How does a small protein grip a surface where greasy side chains, charged groups and the backbone of a β-strand lie side by side? Nonpolar groups gain from being covered, while polar groups need new partners for the water they lose. That is the problem posed by this site on an amino acid-binding protein from a Planctomycetota bacterium.

Here is the target, possibly one domain of the full protein: MIRKQLSFFLANKPGTWVRIGKAFKEGGVNILALTVSDTVDHAVVRLIVDDPQKALEILEERGLIVLEGEVLEIHLPNSPGKFLEIAEKCAAAGINIDYVYGSLPSQESREGTLYLHVSDLEKAQQVLS

And here is our starting minibinder, 69 residues long: MTVIQEIKERLRKFFSPEEIKKMLPFQFPEIVKRGQKIHVKNPEIKEILGDFREYLLKHPEKAEEELKQ

This is the structural model for those sequences.
Amino acid sequence: MIRKQLSFFLANKPGTWVRIGKAFKEGGVNILALTVSDTVDHAVVRLIVDDPQKALEILEERGLIVLEGEVLEIHLPNSPGKFLEIAEKCAAAGINIDYVYGSLPSQESREGTLYLHVSDLEKAQQVLS
Amino acid sequence: MTVIQEIKERLRKFFSPEEIKKMLPFQFPEIVKRGQKIHVKNPEIKEILGDFREYLLKHPEKAEEELKQ
Repeated sequence: MIRKQLSFFLANKPGTWVRIGKAFKEGGVNILALTVSDTVDHAVVRLIVDDPQKALEILEERGLIVLEGEVLEIHLPNSPGKFLEIAEKCAAAGINIDYVYGSLPSQESREGTLYLHVSDLEKAQQVLS
Repeated sequence: MTVIQEIKERLRKFFSPEEIKKMLPFQFPEIVKRGQKIHVKNPEIKEILGDFREYLLKHPEKAEEELKQ
């Protein structure tokens, strides 16, 4: 499944996340997944939400520059080697996995959810489907 | 003056030099390698970043070298 991803550059200081969280709560936007890559003074935030258009509006209203891309959403069974199977299929098809985030499966959850950014999204969707 | 330095000068109306120094190198791989779209409400910033995106896509190796300065 293809999901929209929003990414932006954010100041690394106290309260920044509270302001964003309040805005999303007030706008009725739920965060499905995120990852943060840290630098000294700033962070790169990557975000999956239930309402990407609304989230984009909220972030833009706050003066943020938002990059919009697409990622592949994959559900993995809770068993060893399932991510390896994904990686092997991508490699065999010449597809690079640029980054991955999400949750791994737990014993109480039958599947975890991963978000893959890949060099060829349509081919990855075909190969991994 | 390089194209990237000209873009940085145009952005100074809206951002500090420190913000620009970190923002543009972050955006480069997202645009060039990952094809992401840029969204910003301010129309002057949108024009500047549109020019940035166009330059990155046309001359990615040259832009990358200029960003290292």

All the structures and binding effects we will discuss are predicted by computation, and none is measured.

At the outset, the binder's short strand pairs with the target's backbone at Val66 and Glu68. Its second helix lies across target Phe9, Val44 and Leu67, and several of its nonpolar side chains gather around target Ile65. A script chooses the swaps, always in the binder, and each variant is built on and compared with the best design so far, the incumbent.

## Variant 1: positions 22, 26 and 39

We begin with p.Lys22Phe and p.Phe26Leu in the second helix and p.His39Phe in the strand. The variant is inferior by the score.

In the incumbent, Lys22 forms a salt bridge with target Asp41, Phe26 covers target Phe9, Val44 and Leu67, and His39 hydrogen-bonds to target Glu68. Two polar side chains go and a nonpolar one shrinks, but the variant has no reliable placement, and we cannot assign blame.

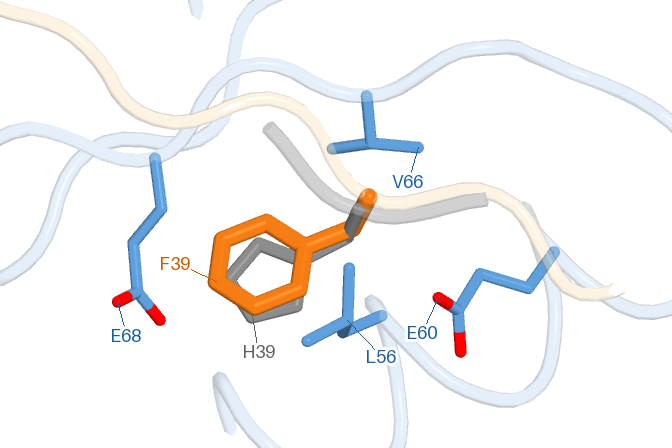
The p.His39Phe swap beside target Leu56, Glu60, Val66 and Glu68, with the old side chain gray, the new one orange and target residues blue. Here and below, any dashes link polar atoms that lie close in one sampled model; the discussion ignores those that don't recur across predictions.

## Variant 2: position 34

With p.Arg34Phe, in the second helix, the score is about level, so the incumbent stays. Arginine and phenylalanine both rest against target His117. Each ends in a flat group, which may be all this contact needs at this stage.

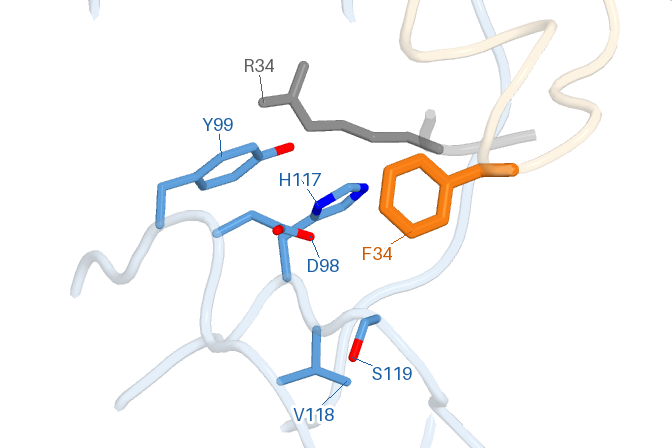
The p.Arg34Phe swap near target Asp98, Tyr99 and His117.

## Variant 3: position 30

One helical turn earlier, p.Glu30Asn is likewise comparable by the score and is not kept. Asparagine retains the contact with target Leu67 but gives up the salt bridge to target Arg46. That bridge apparently adds little, as often happens when water competes for both charges.

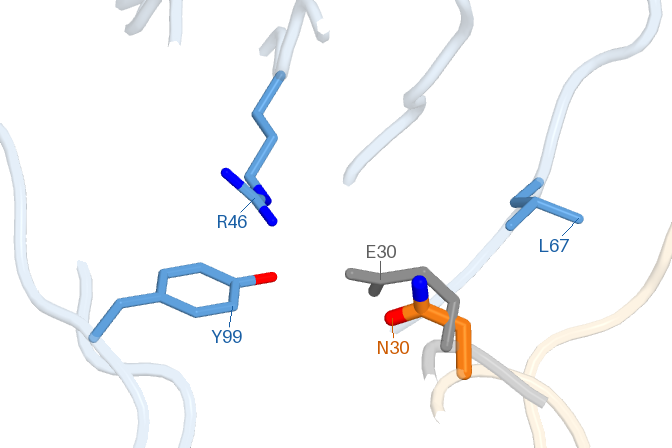
The p.Glu30Asn swap with target Arg46, Leu67 and Tyr99.

## Variant 4: positions 37 and 38

Two strand swaps, p.Lys37Arg and p.Ile38Lys, give a variant that is far inferior by the score.

Binder Lys37 normally pairs backbone to backbone with target Glu68, while Ile38 leans on target Leu67. No dependable bound arrangement emerges for the variant. Putting a charge in place of a nonpolar, strand-favoring isoleucine is a plausible cause, though that swap is not tested alone.

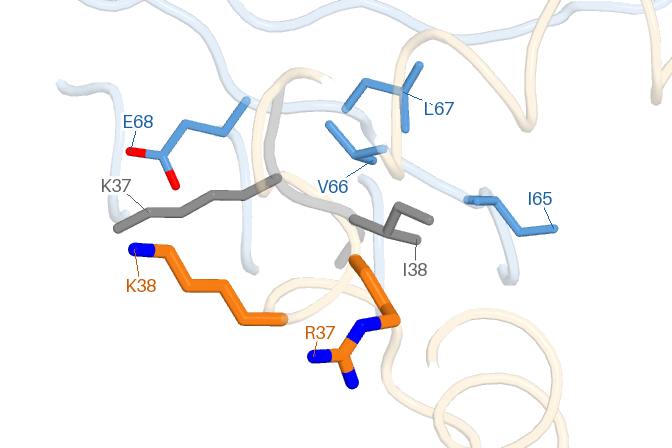
The p.Lys37Arg and p.Ile38Lys swaps, overlaid on the incumbent's pose, along target Ile65 to Glu68.

## Variant 5: position 22

Back in the second helix, p.Lys22Arg roughly ties by the score, and lysine stays. Arginine preserves the salt bridge to target Asp41, and now lies against that residue instead of target Phe9. The two positive side chains seem to serve about equally well.

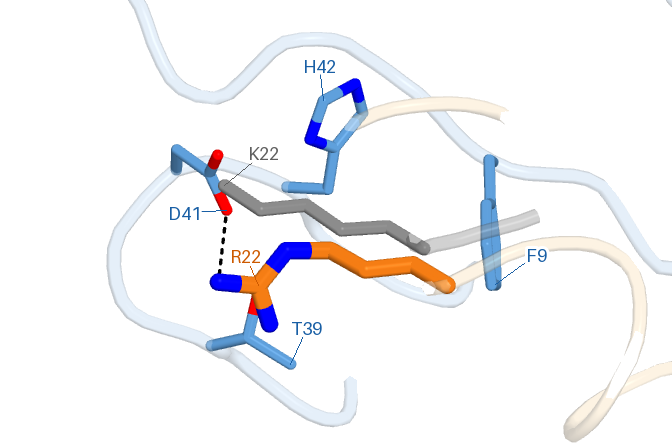
The p.Lys22Arg swap among target Phe9, Asp41 and His42.

## Variant 6: positions 15, 30 and 40

Next we combine the loop swaps p.Phe15Met and p.Val40Ala with the helical p.Glu30Leu. By the score, the result is inferior.

Binder Phe15 and Val40 both touch target Ile65 in the incumbent, so replacing them may thin its cover. Leucine also cannot form the bridge to target Arg46, although asparagine managed without it. The modelled complex is too uncertain to confirm either effect.

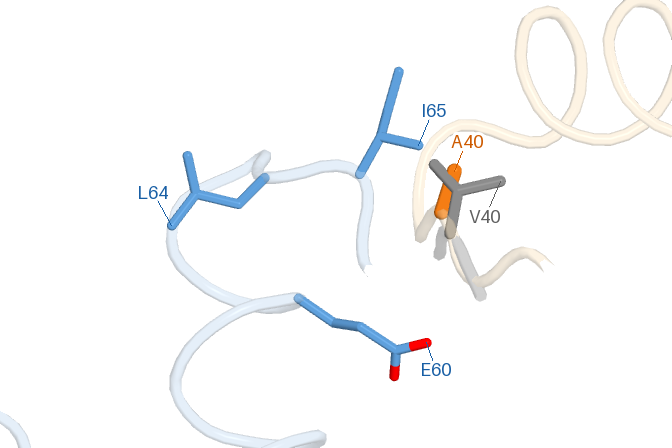
The p.Val40Ala swap next to target Glu60, Leu64 and Ile65.

## Variant 7: position 45

A single swap in the third helix, p.Ile45Ser, proves far inferior by the score. The isoleucine sits against target Ile65, and with serine the binder cannot be placed with confidence. A small polar residue supplies less nonpolar surface and favors helices less, so the damage could lie at the interface or in the binder's own fold.

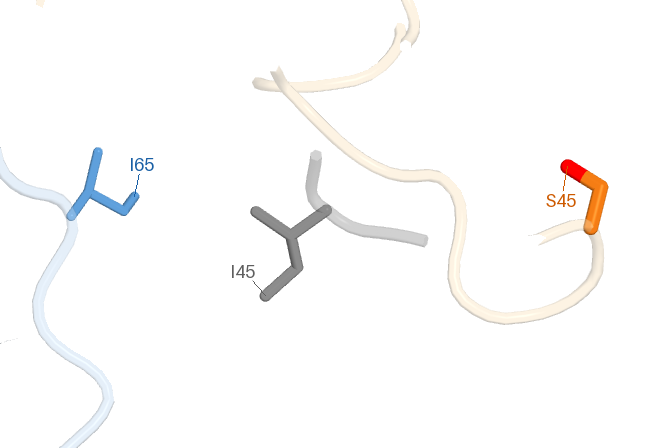
The p.Ile45Ser swap, superimposed on the incumbent's pose, beside target Ile65.

## Variant 8: positions 27, 34 and 36

Now take p.Gln27Ile and p.Arg34Tyr in the second helix, with p.Gln36Leu in the following loop. The score hardly moves, and we keep the starting design.

Binder Ile27 only grazes target Leu67. Tyr34 stays on target His117 and adds a hydrogen bond to target Asp98, while Leu36 loses glutamine's hydrogen bond to target Ser7 and its contact with Leu67. Gains and losses may cancel, or all may be small.

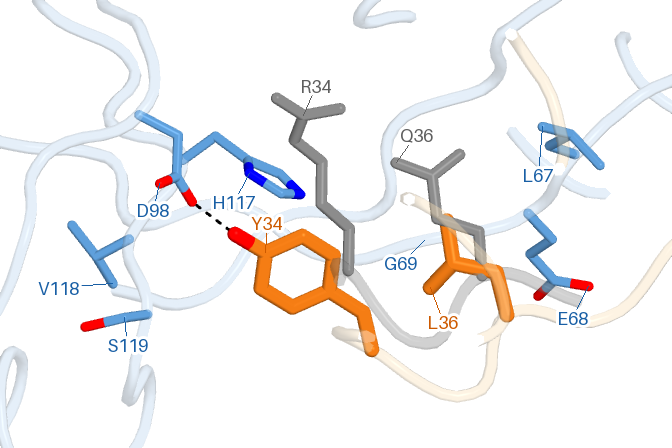
The p.Gln36Leu and p.Arg34Tyr swaps with target Leu67, Glu68, Gly69, Asp98 and His117.

## Variant 9: positions 38 to 40

Three consecutive swaps, p.Ile38Met, p.His39Val and p.Val40Gln, leave the design far inferior by the score.

In the incumbent, this stretch of strand and loop touches target Leu56, Ile65 and Leu67 and hydrogen-bonds to Glu60, Val66 and Glu68. The variant yields no trustworthy pose. Perhaps the original side chains help hold the backbone in position for pairing, but we cannot separate their roles.

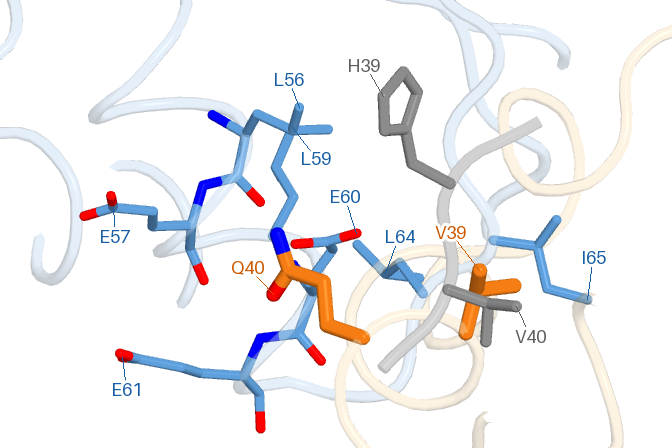
The p.His39Val and p.Val40Gln swaps, laid over the incumbent's pose, near target Leu56, Glu60, Glu61 and Ile65.

## Variant 10: position 27

On its own, p.Gln27Phe in the second helix is superior by the score, and it gives us a new incumbent.

Glutamine merely brushes target Ile65 and Leu67, whereas phenylalanine settles onto both. The likely benefit is burial of these nonpolar side chains under a broad ring. Recall that the smaller isoleucine, in variant 8, scarcely reached this patch.

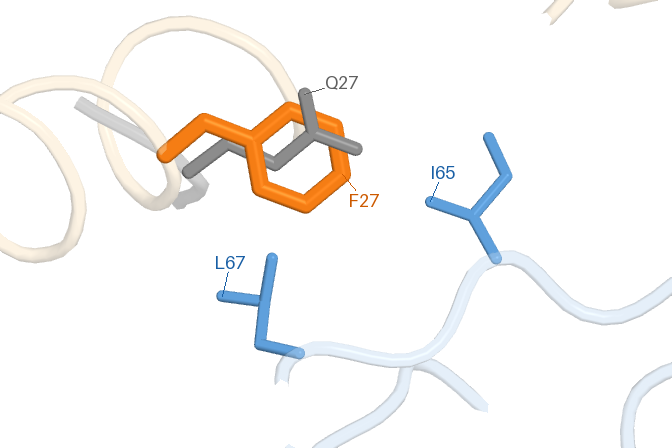
The p.Gln27Phe swap with target Ile65 and Leu67.

## Variant 11: positions 30 and 40

Carrying Phe27 forward, we add p.Glu30Asp and p.Val40Gly. This pair is far inferior by the score.

Binder Asp30 lacks the bridge to target Arg46. Gly40 keeps the backbone hydrogen bond to target Glu60 but no longer covers Ile65, and binder Glu19 loses touch with target His42. Since the bridge was dispensable earlier, suspicion falls on glycine, which removes a side chain and may loosen the loop.

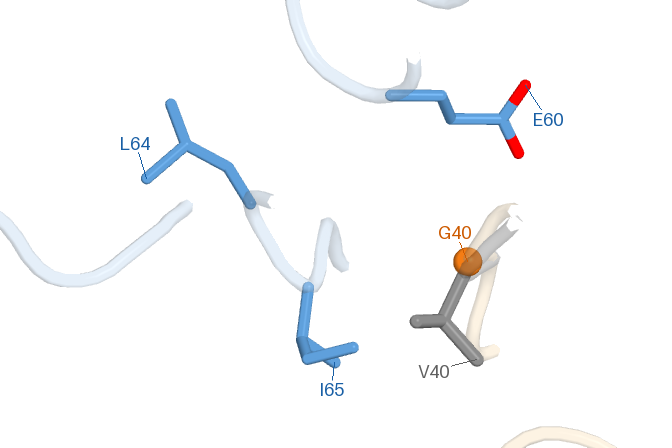
The p.Val40Gly swap beside target Glu60, Leu64 and Ile65.

## Variant 12: position 39

In the strand, p.His39Arg comes out inferior by the score. Arginine keeps the backbone pairing with target Val66 and the contact with Leu56, and it forms salt bridges to target Glu60 and Glu68. Those contacts look attractive and do not explain the result. Possibly, immobilizing and dehydrating a long charged side chain costs more than the bridges return.

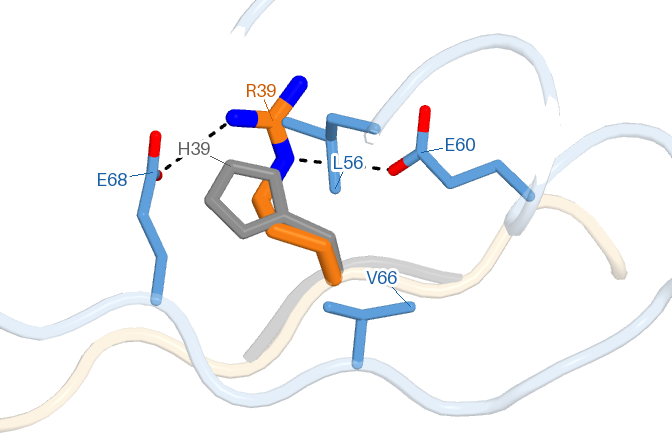
The p.His39Arg swap among target Leu56, Glu60, Val66 and Glu68.

## Variant 13: positions 36 and 68

The loop swap p.Gln36Ala arrives with p.Lys68Leu in the fourth helix. Together they are superior by the score, and both are kept.

Binder Gln36 lay against target Leu67, Glu68 and Gly69, while alanine only skims the first two. Binder position 68 has no stable target contact either way, and binder Ile45 comes away from target Ile65. These losses do not account for an improvement, and either swap might act through the binder's own conformation.

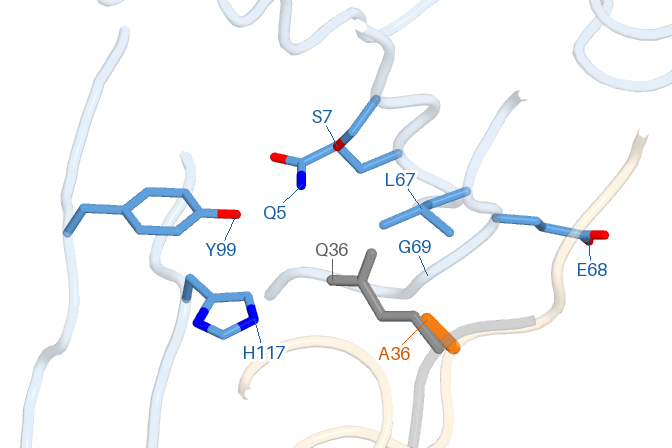
The p.Gln36Ala swap near target Ser7, Leu67, Glu68 and Gly69.

## Variant 14: positions 19, 27 and 36

Here p.Glu19Asp and p.Phe27Tyr in the second helix accompany the reversal p.Ala36Gln. The combination is inferior by the score.

Binder Tyr27 still covers target Ile65 and Leu67, and Gln36 regains its former contacts. Position 19 trades a faint touch on target His42 for one on Phe9, while binder Met23 leaves target Ile65. A hydroxyl near a nonpolar patch could be costly, but so could restoring glutamine.

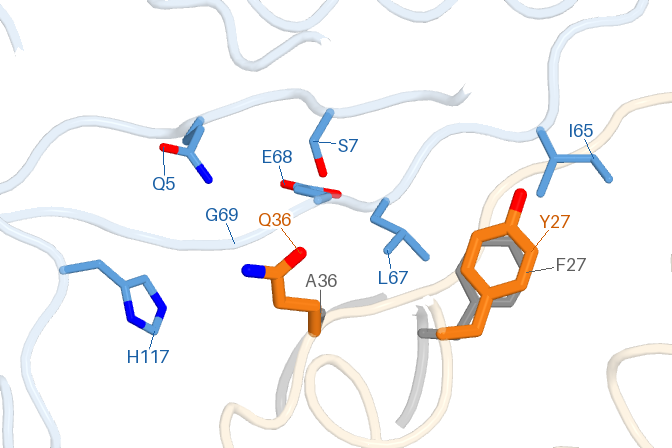
The p.Ala36Gln and p.Phe27Tyr swaps with target Ile65, Leu67, Glu68 and Gly69.

## Variant 15: positions 36 and 49

Pairing p.Ala36Leu in the loop with p.Leu49Val in the third helix makes the design far inferior by the score.

Binder Leu36 reaches target Leu67, Glu68 and Gly69, and Ile45 returns to target Ile65, but Val49 nearly loses leucine's hold on that same residue. Valine is shorter and less suited to a helix, and Leu36 appeared in a neutral combination earlier. Position 49 is thus the likelier cause, though unproven.

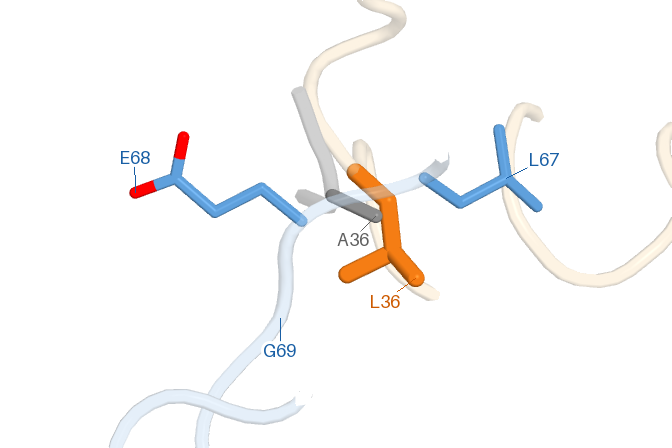
The p.Ala36Leu swap alongside target Leu67, Glu68 and Gly69.

## Variant 16: positions 22, 23 and 27

The second helix now receives p.Lys22Met, p.Met23Arg and p.Phe27Trp. By the score this variant is superior, and all three swaps enter the incumbent.

Binder Met22 exchanges the salt bridge with target Asp41 for contact with the rings of target Phe9 and His42. Arg23 keeps methionine's contact with Phe9 but not Ile65, while Trp27 spans target Ile65 and Leu67 with a larger ring. Better nonpolar coverage is a reasonable inference, with the credit belonging to the set.

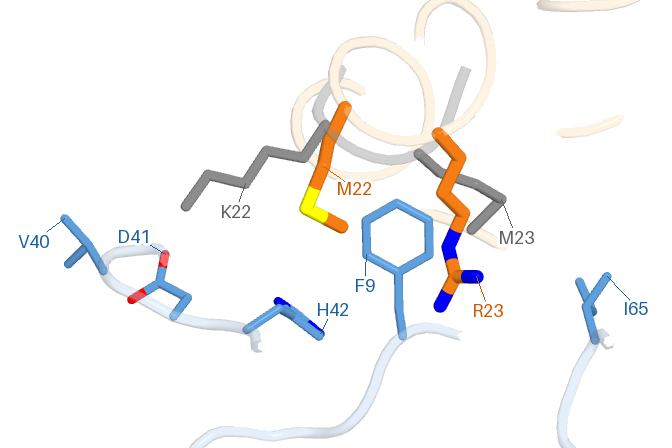
The p.Lys22Met and p.Met23Arg swaps near target Phe9, Asp41, His42 and Ile65.

## Variant 17: positions 23, 26 and 34

In the same helix, p.Arg23Phe, p.Phe26Met and p.Arg34Leu are together inferior by the score.

Binder Phe23 still meets target Phe9, and Met26 still meets Phe9 and Val44. In this incumbent, however, Arg34 forms a salt bridge with target Asp98 and hydrogen-bonds to His117 and the Val118 backbone. Leucine simply rests on target His117 and Leu121. New contacts from binder Met22, Trp27 and Glu30 to target Thr39, Phe9 and Tyr99, respectively, do not compensate. The lost polar network may matter, as may the lost ring at position 26.

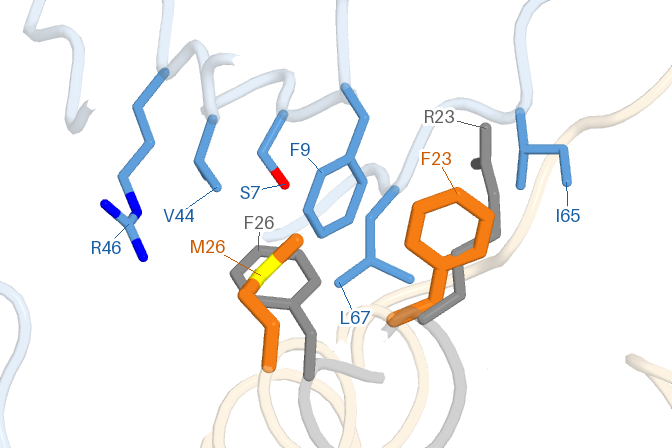
The p.Phe26Met and p.Arg23Phe swaps among target Phe9, Val44, Ile65 and Leu67.

## What this target wants

The best design is variant 16, far superior to the start by the score and with a confidently predicted interface. It carries p.Lys22Met, p.Met23Arg, p.Gln27Trp, p.Gln36Ala and p.Lys68Leu.

Here is its sequence: MTVIQEIKERLRKFFSPEEIKMRLPFWFPEIVKRGAKIHVKNPEIKEILGDFREYLLKHPEKAEEELLQ

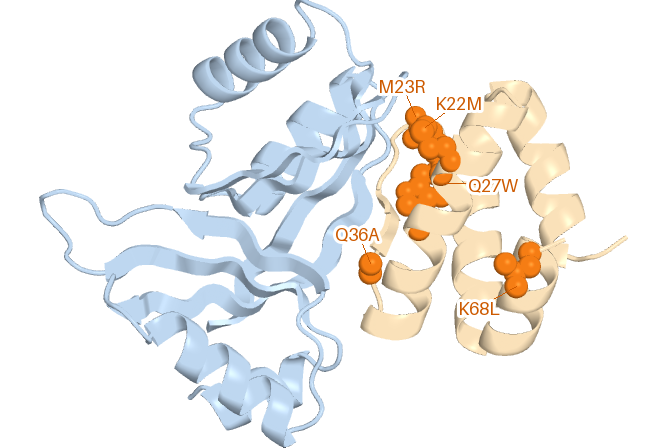
The whole final complex, with the target pale blue, the binder pale orange and side chains that differ from the start as orange spheres.

The predictions favor a large aromatic side chain at binder position 27, over target Ile65 and Leu67. Phenylalanine there is the only gain traced to a single swap, and tryptophan succeeds in combination. Nearby, binder Met22, Arg23 and Phe26 surround target Phe9, while Phe15, Val40 and Leu49 enclose target Ile65.

They also favor leaving the binder's strand as it is, with Lys37 and His39 pairing to the backbone of target Glu68 and Val66 and isoleucine between them. Charged partners complete the interface: binder Lys41 meets target Glu61, and Arg34 meets target Asp98, although aromatic residues at 34 were tolerated early on. Alanine suits position 36, at least alongside binder Leu68.

What the predictions discourage is serine at binder position 45, arginine at 39, and combinations that shrink Val40 or Leu49 or rewrite the strand. Salt bridges alone are a poor guide, since one can go without penalty and others can appear in an inferior variant. For predicted binding at this site, keep the backbone paired and the nonpolar patch well covered.